# Designing a minibinder against a HicB family protein

The target is a HicB family protein, with this sequence: MNTMTCKGYAARIEYSDEDGLFVGHIAGIRDVVGFHGETVKELRSAFAEALDDYLETCARLNRPAQKPYSGKLSLRLTPELHASVAVKAQLANQSINQWVSEVLSREAHA

The starting minibinder has this sequence: SEELRREQADAAHILILIIRSYGPLKGSGREKEKNARLAMNDVKEHFEEQEYEPETAALFEEVLRYLAEGDAEKALAFAEERLASL

Modelled complex:
Amino acid sequence: MNTMTCKGYAARIEYSDEDGLFVGHIAGIRDVVGFHGETVKELRSAFAEALDDYLETCARLNRPAQKPYSGKLSLRLTPELHASVAVKAQLANQSINQWVSEVLSREAHA
Amino acid sequence: SEELRREQADAAHILILIIRSYGPLKGSGREKEKNARLAMNDVKEHFEEQEYEPETAALFEEVLRYLAEGDAEKALAFAEERLASL
Repeated sequence: MNTMTCKGYAARIEYSDEDGLFVGHIAGIRDVVGFHGETVKELRSAFAEALDDYLETCARLNRPAQKPYSGKLSLRLTPELHASVAVKAQLANQSINQWVSEVLSREAHA
Repeated sequence: SEELRREQADAAHILILIIRSYGPLKGSGREKEKNARLAMNDVKEHFEEQEYEPETAALFEEVLRYLAEGDAEKALAFAEERLASL
């Protein structure tokens, strides 16, 4: 899945065969914000404009704009997995958070 | 109830955001119907993922009707008027 970023927000991009264009949606928030473009240049411009309008509309409606991904993640693990992760982190001389972050970084860049 | 009022307000906000992201701020004359269709698709997808109360679902039904007619301006005005009445 390819993403486009602007001001800390990410968007997912999909091709629309019906309309012959690319459609983007801001990811990771409950609000739904879409945009479109026929070229990469148009799509990046449309993203920036949609994001600016989203922020402005939220302010006008007295509704807090939803934040981009904070970088904080809470997981519910089985006790067995939690123990295995803790052992791996200890063997690597890392906190659990450090070890998990490195694993996730490798997988997310694959 | 107060929970229903909150649900309707949240729904109206989401609808306004969807419509504005494509409609009045993005459209040329040639693109207005395309933008209404794109907004309609987003509204449908969002609605299908939610379990709204019937009173709230009625809001989506009216917005979808205006969008299906290609009239994003009426859809937006309806959502904004409904929000203001809450």

All structures and binding effects here are model predictions, so experiments might show something different.

## Binder helices 1 and 2

What happens if the binder takes histidine 13 to tyrosine and asparagine 41 to arginine? His13, in helix 1, rests against target Leu61 and Arg63 and hydrogen-bonds to the latter, while Asn41, in helix 2, has no lasting target contact.

The pair is predicted to improve binding, and this mutant becomes the running best. Tyr13 keeps the packing without the hydrogen bond. Arg41 forms salt bridges with target Glu18 and Asp19, taking over Glu18 from binder Arg37. Binder Ile14 now meets target Asp31, and binder Leu83 meets target Leu61. A positive charge probably suits that acidic loop, though neither replacement can be credited alone.

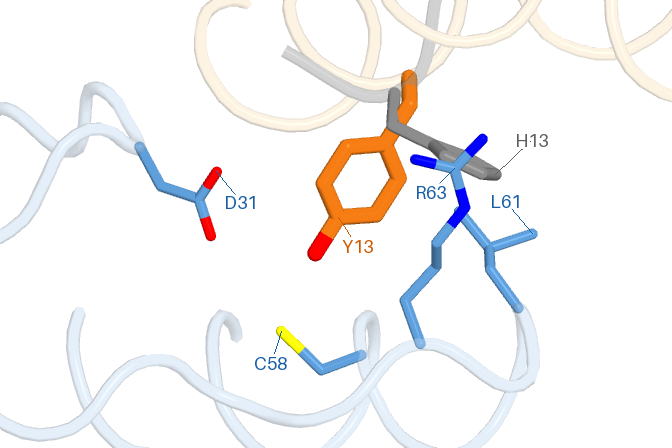
Histidine 13 to tyrosine, with the old side chain in gray, the new one in orange, and target Asp31, Cys58, Leu61 and Arg63 in blue. In every panel, a dashed line is a polar contact in that particular model; the discussion ignores those that don't recur across predictions.

How does asparagine 35 to arginine fare, given that this helix 2 residue hydrogen-bonds to target His36?

Computed binding is about the same, and the running best stays. Arg35 only grazes the histidine, suggesting that the hydrogen bond contributes little.

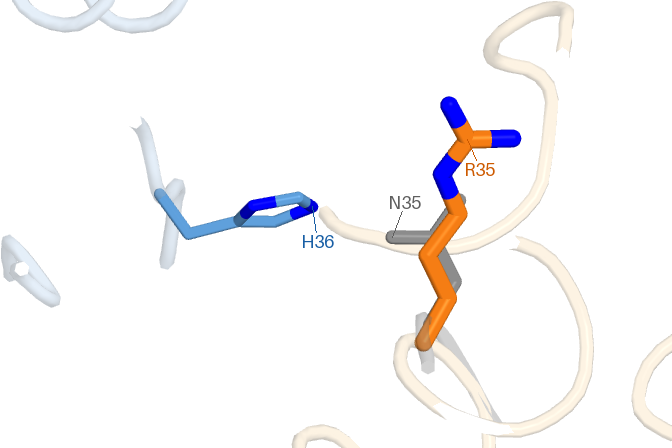
Asparagine 35 to arginine, with target His36.

Binder Lys34, also in helix 2, lies against target Leu21. What does lysine 34 to arginine do?

It makes little difference in silico and is not kept. Arg34 still lies against that leucine, probably because both side chains offer a similar hydrocarbon stem below their charge.

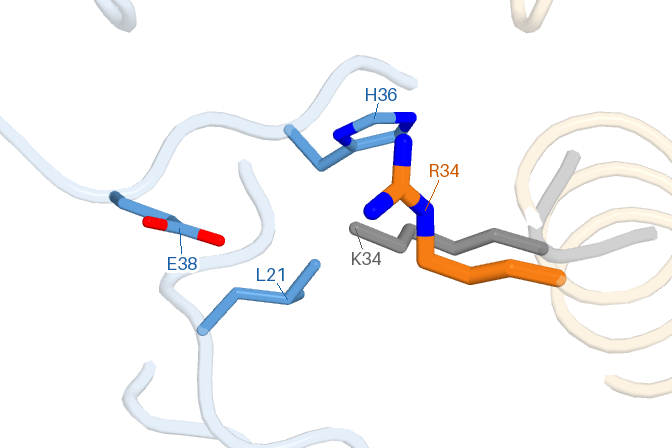
Lysine 34 to arginine, with target Leu21, His36 and Glu38.

## Charged side chains around the interface

What follows from arginine 20 to tyrosine together with glutamate 80 to glutamine? Binder Arg20, in helix 1, forms a salt bridge with target Asp53 and a hydrogen bond with Thr57, close to the like charge of target Arg60. Binder Glu80, in helix 4, pairs with that arginine.

Computed binding drops sharply, so the mutant is set aside. Tyr20 merely brushes target Asp53 and Thr57, and Gln80 has no stable partner, although binder Lys26 picks up Asp53. The lost charge pairs or an awkward fit of the rigid ring could be responsible.

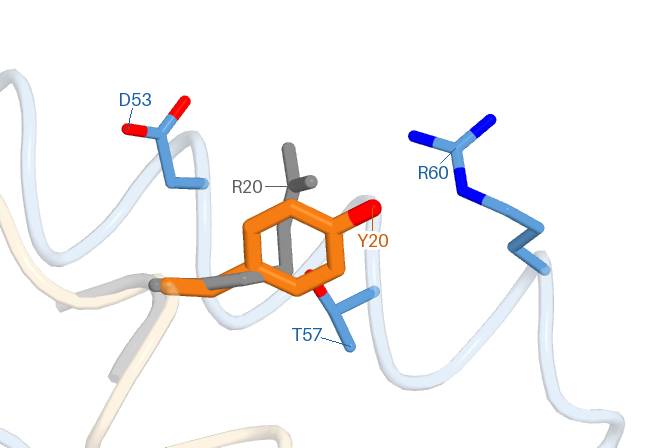
Arginine 20 to tyrosine, with target Asp53, Thr57 and Arg60.

Binder Ile14, in helix 1, touches target Asp31, and binder Lys34 touches target Leu21. What is the effect of isoleucine 14 to valine with lysine 34 to glutamate?

This mutant underperforms the running best in silico. The shorter Val14 loses its contact, and Glu34 scarcely reaches target Leu21 and His36. Thinner packing may be the cause, as may a negative charge near target Asp19.

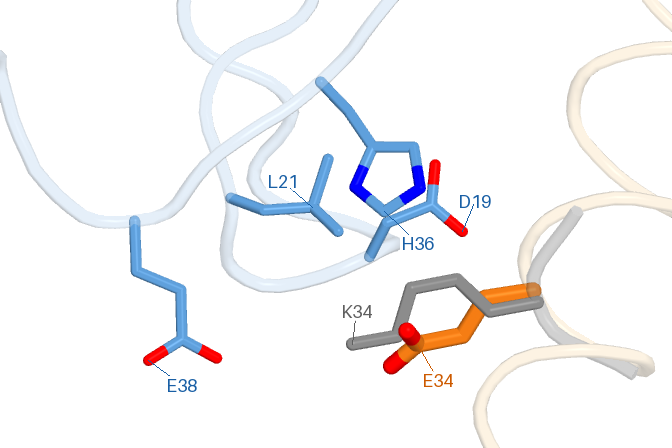
Lysine 34 to glutamate, with target Asp19, Leu21, His36 and Glu38.

What about lysine 26 to glutamate with glutamate 31 to aspartate? Binder Lys26 sits in a loop without a regular target partner, and binder Glu31, in helix 2, just grazes target His36.

Predicted binding hardly moves, and neither replacement is kept. Neither new side chain holds a contact, so these positions seem peripheral.

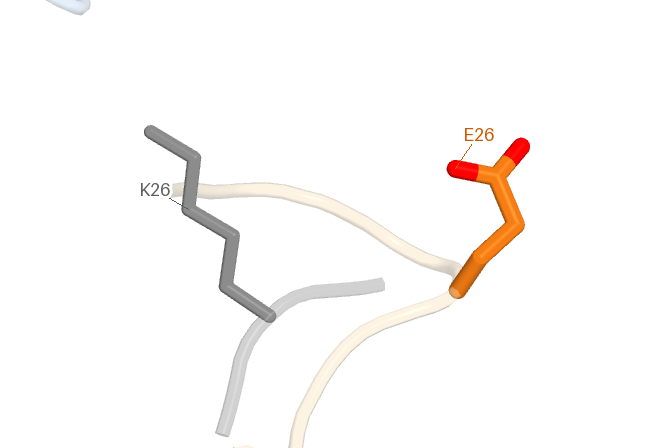
Lysine 26 to glutamate, with the old binder overlaid on the new pose and no target residue near enough to draw.

## Helix 1 against the target's strand and helix

How does the binder respond to serine 21 to glutamate plus aspartate 42 to leucine? Ser21, in helix 1, nestles against target Val33 and Gly34 and hydrogen-bonds to the glycine's backbone. Asp42, in helix 2, touches target Val32 and hydrogen-bonds to His25.

The combination is predicted to impair binding severely and is dropped. The binder shifts, and Glu21 lies among target Val33, Ala50, Asp53 and Tyr54, bonding to the Tyr54 backbone instead. Leu42 retains only target Val32, and binder Arg20 loses its salt bridge. A larger, acidic side chain beside target Asp53 plausibly disturbs the fit, though losing the His25 bond may also matter.

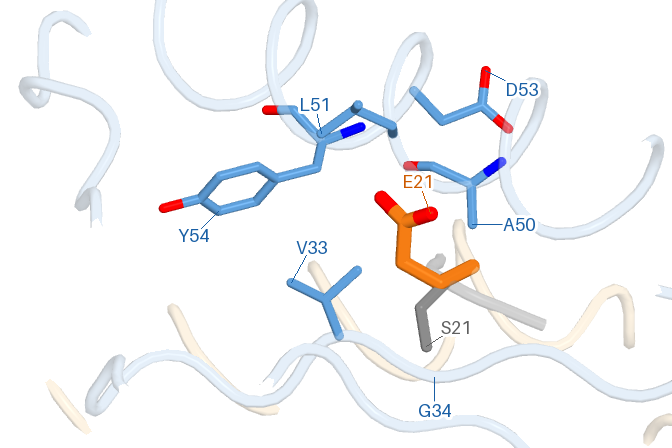
Serine 21 to glutamate, with target Val33, Gly34, Ala50, Leu51, Asp53 and Tyr54.

Binder Leu17, in helix 1, sits against target Asp31, Tyr54 and Thr57, while binder Glu31 skims target His36. What comes of leucine 17 to arginine with glutamate 31 to tyrosine?

Computed binding falls far below that of the running best, despite new contacts. Arg17 forms a salt bridge with target Asp53 and still touches Tyr54 and Thr57. Tyr31 meets target His36 and hydrogen-bonds to target Glu38, while binder Lys34 moves from target Leu21 to Asp19. Burying a charge where leucine fitted may cost more than the salt bridge returns, but the replacements are not tested separately.

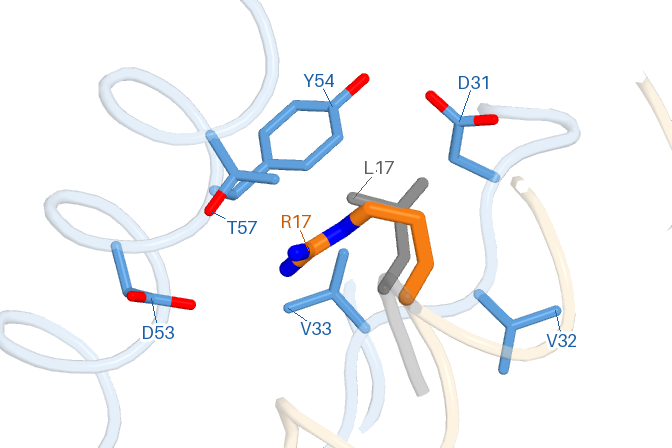
Leucine 17 to arginine, with target Asp31, Val32, Val33, Asp53, Tyr54 and Thr57.

What if helix 1 takes arginine 20 to serine and tyrosine 22 to histidine? Arg20 engages target Asp53 and Thr57, while Tyr22 hydrogen-bonds to target His25 and covers target Gly34, Phe35 and His36.

The mutant roughly ties with the running best in silico and does not displace it. Ser20 hardly reaches target Asp53, which pairs with binder Lys26 instead. His22 keeps the strand packing and bonds to target His36, and binder His46 gains contact with target Val32. Arg20 therefore appears dispensable, at least when other residues compensate.

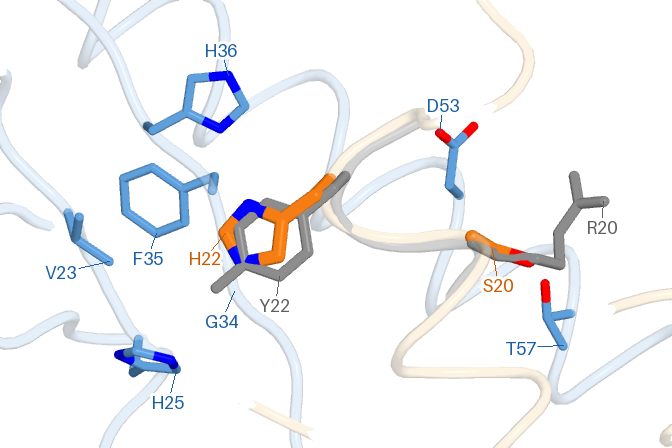
Tyrosine 22 to histidine and arginine 20 to serine, with target Val23, His25, Gly34, Phe35, His36, Asp53 and Thr57.

## Around target Leu61 and Arg63

Binder Leu83, in helix 4, leans on target Leu61. What does leucine 83 to glutamate change?

Computed binding stays level, and the leucine is retained. Glu83 makes only glancing contact, while the backbone of binder Ala9 hydrogen-bonds to target Arg63 and binder Tyr13 to target Asp31. Either the lost packing is minor or these gains offset it.

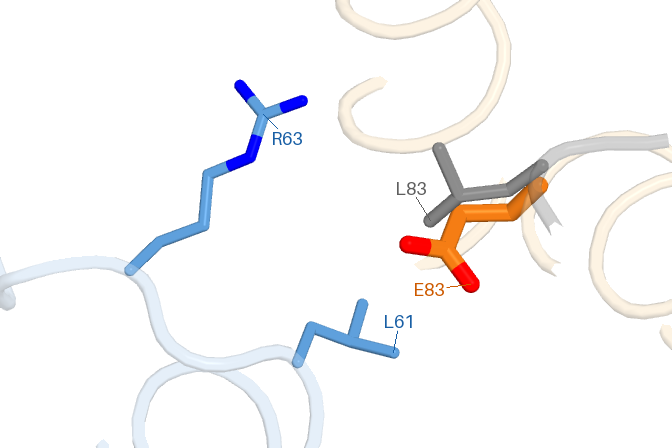
Leucine 83 to glutamate, with target Leu61 and Arg63.

How do tyrosine 13 to asparagine and isoleucine 14 to histidine work together? In helix 1, Tyr13 spans target Leu61 and Arg63, and Ile14 touches target Asp31.

They are predicted to impair binding and are discarded. Asn13 reaches only target Arg63, and His14 just brushes target Arg30 and Asp31. Binder Asp10 also loses its salt bridge, and binder Leu83 its packing. This patch seems to prefer the broader nonpolar surfaces of the old pair.

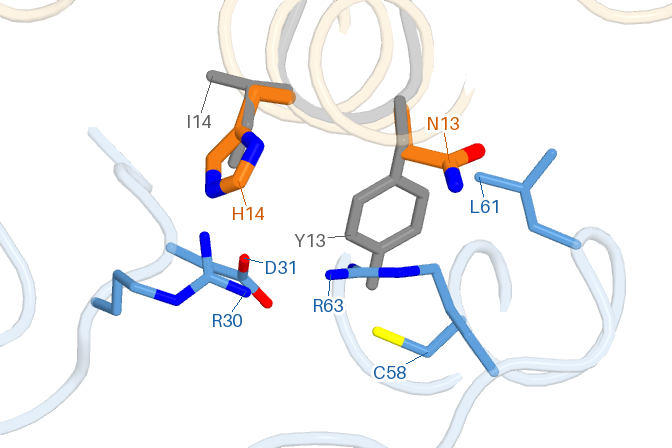
Tyrosine 13 to asparagine and isoleucine 14 to histidine, with target Arg30, Asp31, Cys58, Leu61 and Arg63.

Binder Asp10, in helix 1, pairs with target Arg63, and binder Arg41 with target Glu18 and Asp19. What results from aspartate 10 to glutamine with arginine 41 to valine?

Computed binding goes down, leaving the running best in place. Gln10 holds target Arg63 through a hydrogen bond, and Val41 has no lasting contact, although binder Tyr13 gains a bond to target Asp31. Losing complementary charge at one or both sites is the likely reason.

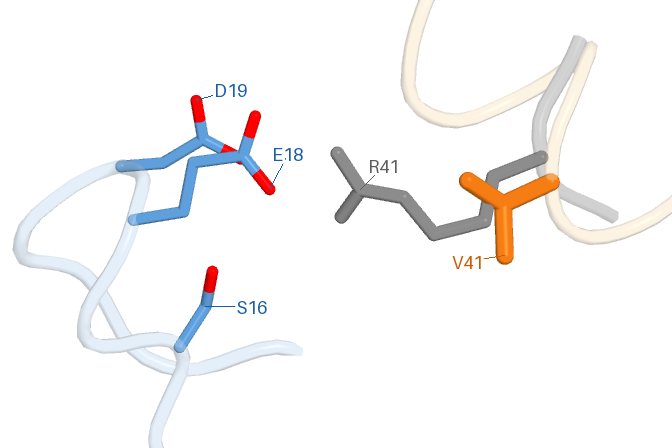
Arginine 41 to valine, with target Ser16, Glu18 and Asp19.

## The target's strands and their surroundings

What does tyrosine 22 to isoleucine do in helix 1, where the ring lies over target Gly34, Phe35 and His36 and its hydroxyl bonds to target His25?

Predicted binding is essentially unchanged, and the tyrosine stays. Ile22 touches only target Gly34, while target Val32 gains contact with binder Ile14 and loses it with binder Asp42. Neither the ring nor its hydrogen bond appears essential.

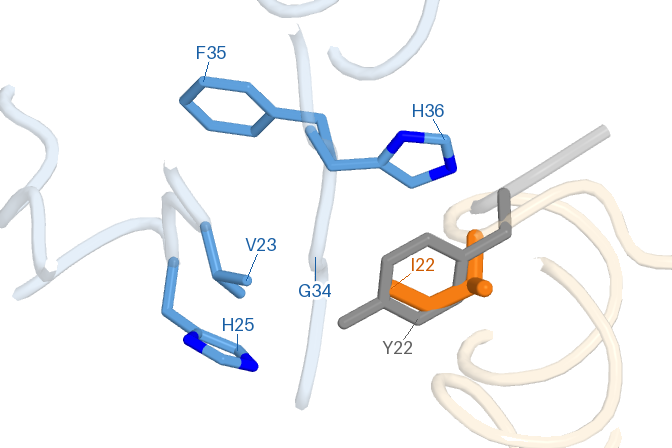
Tyrosine 22 to isoleucine, with target Val23, His25, Gly34, Phe35 and His36.

Next door, binder Ser21 sits against target Val33 and Gly34, bonded to the glycine's backbone. How does serine 21 to glutamine fare?

It underperforms by a wide margin in silico and is not kept. Gln21 still touches target Val33 but loses both the packing and the hydrogen bond at Gly34. Glutamine is neutral, so charge repulsion cannot explain this. Together with the glutamate mutant, it suggests that the site needs a small side chain able to bond to the strand.

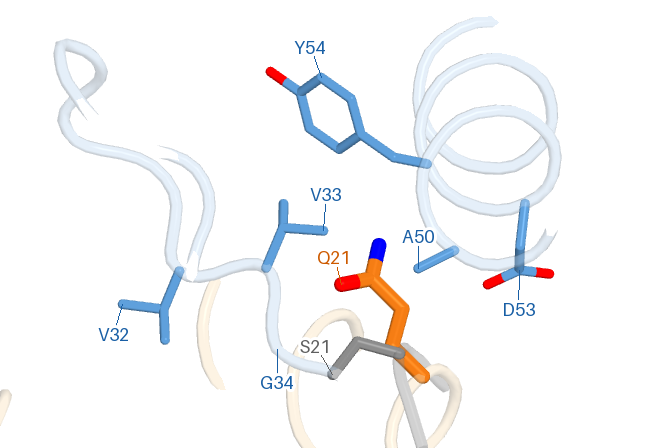
Serine 21 to glutamine, with target Val32, Val33, Gly34, Ala50, Asp53 and Tyr54.

What about lysine 34 to leucine, at the helix 2 position that rests on target Leu21?

Computed binding goes up, and this mutant becomes the running best. Leu34 keeps target Leu21 and adds packing against target Asp19 and His36. Since arginine changes little here and glutamate belongs to a mutant that underperforms, the position probably rewards nonpolar surface more than charge.

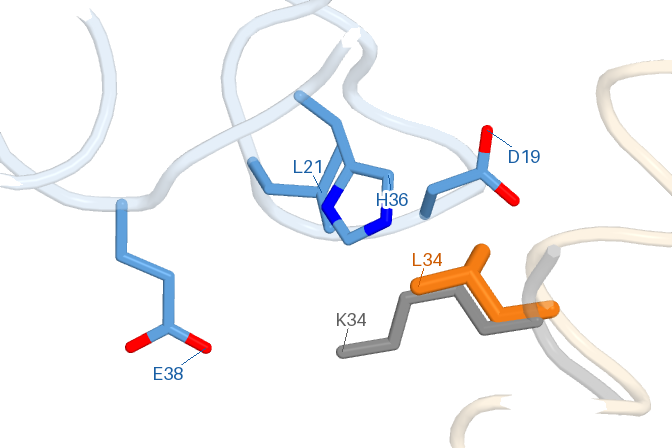
Lysine 34 to leucine, with target Asp19, Leu21, His36 and Glu38.

Binder Tyr66, in helix 3, makes no sustained contact with the target. What is the effect of tyrosine 66 to leucine?

The mutant performs much like the running best in silico and is not carried forward. Leu66 is also out of reach of the target, which probably explains the result.

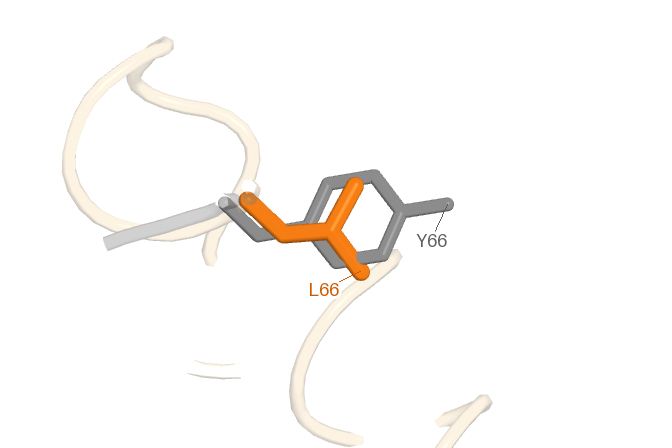
Tyrosine 66 to leucine, with no target residue near enough to draw.

What happens with isoleucine 18 to threonine and arginine 41 to methionine? Binder Ile18, in helix 1, presses against target Val32, and binder Arg41 pairs with target Glu18 and Asp19.

The replacements are predicted to impair binding greatly, so neither is kept. Thr18 still touches target Val32 and adds a hydrogen bond to its backbone, but Met41 finds no partner. Binder Ile14 slips off target Asp31, and binder Leu34 off target Leu21, although binder Arg37 regains target Glu18. Losing Arg41 probably contributes, as in the valine mutant, and a smaller, more polar residue 18 may add to the cost.

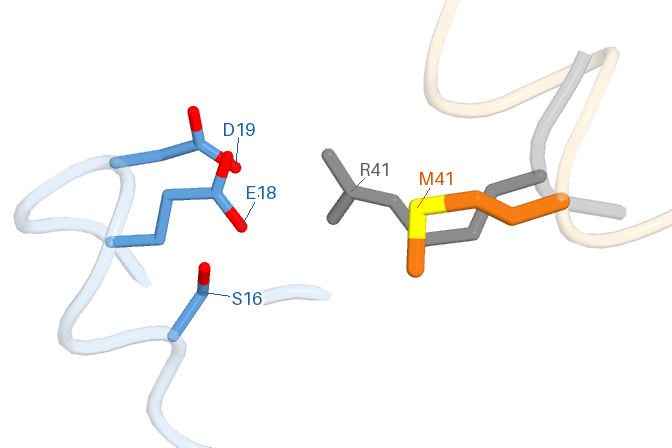
Arginine 41 to methionine, with target Ser16, Glu18 and Asp19.

## The whole interface

The best design overall carries histidine 13 to tyrosine, lysine 34 to leucine and asparagine 41 to arginine. It outperforms the starting design in silico, and its interface is predicted with confidence.

Its sequence is: SEELRREQADAAYILILIIRSYGPLKGSGREKELNARLAMRDVKEHFEEQEYEPETAALFEEVLRYLAEGDAEKALAFAEERLASL

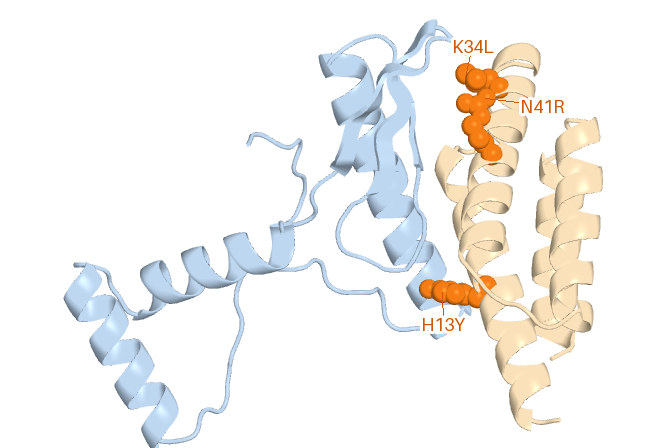
The final complex, with the target in pale blue, the binder in pale orange and the side chains that differ from the start as orange spheres.

The predictions favor an interface carried by binder helices 1 and 2. The clearest evidence, from single replacements, supports a small serine at binder position 21, bonded to the backbone of target Gly34, and a nonpolar leucine at binder position 34, against target Leu21 and His36.

Paired replacements give less certain support to a bulky tyrosine at binder position 13 and hydrophobic side chains at 14, 17 and 18. They also favor complementary charges, chiefly binder Arg41 facing target Glu18 and Asp19, and possibly binder Asp10 and Glu80 facing target Arg63 and Arg60. Binder positions 22, 26, 35, 66 and 83 tolerate the replacements tried.

The predictions argue against long side chains at binder position 21 and, more tentatively, against a charge at 17, an aromatic ring at 20, an acid at 34 or an uncharged residue at 41. They do not favor trading away a snug fit along helix 1 simply to gain a salt bridge or hydrogen bond.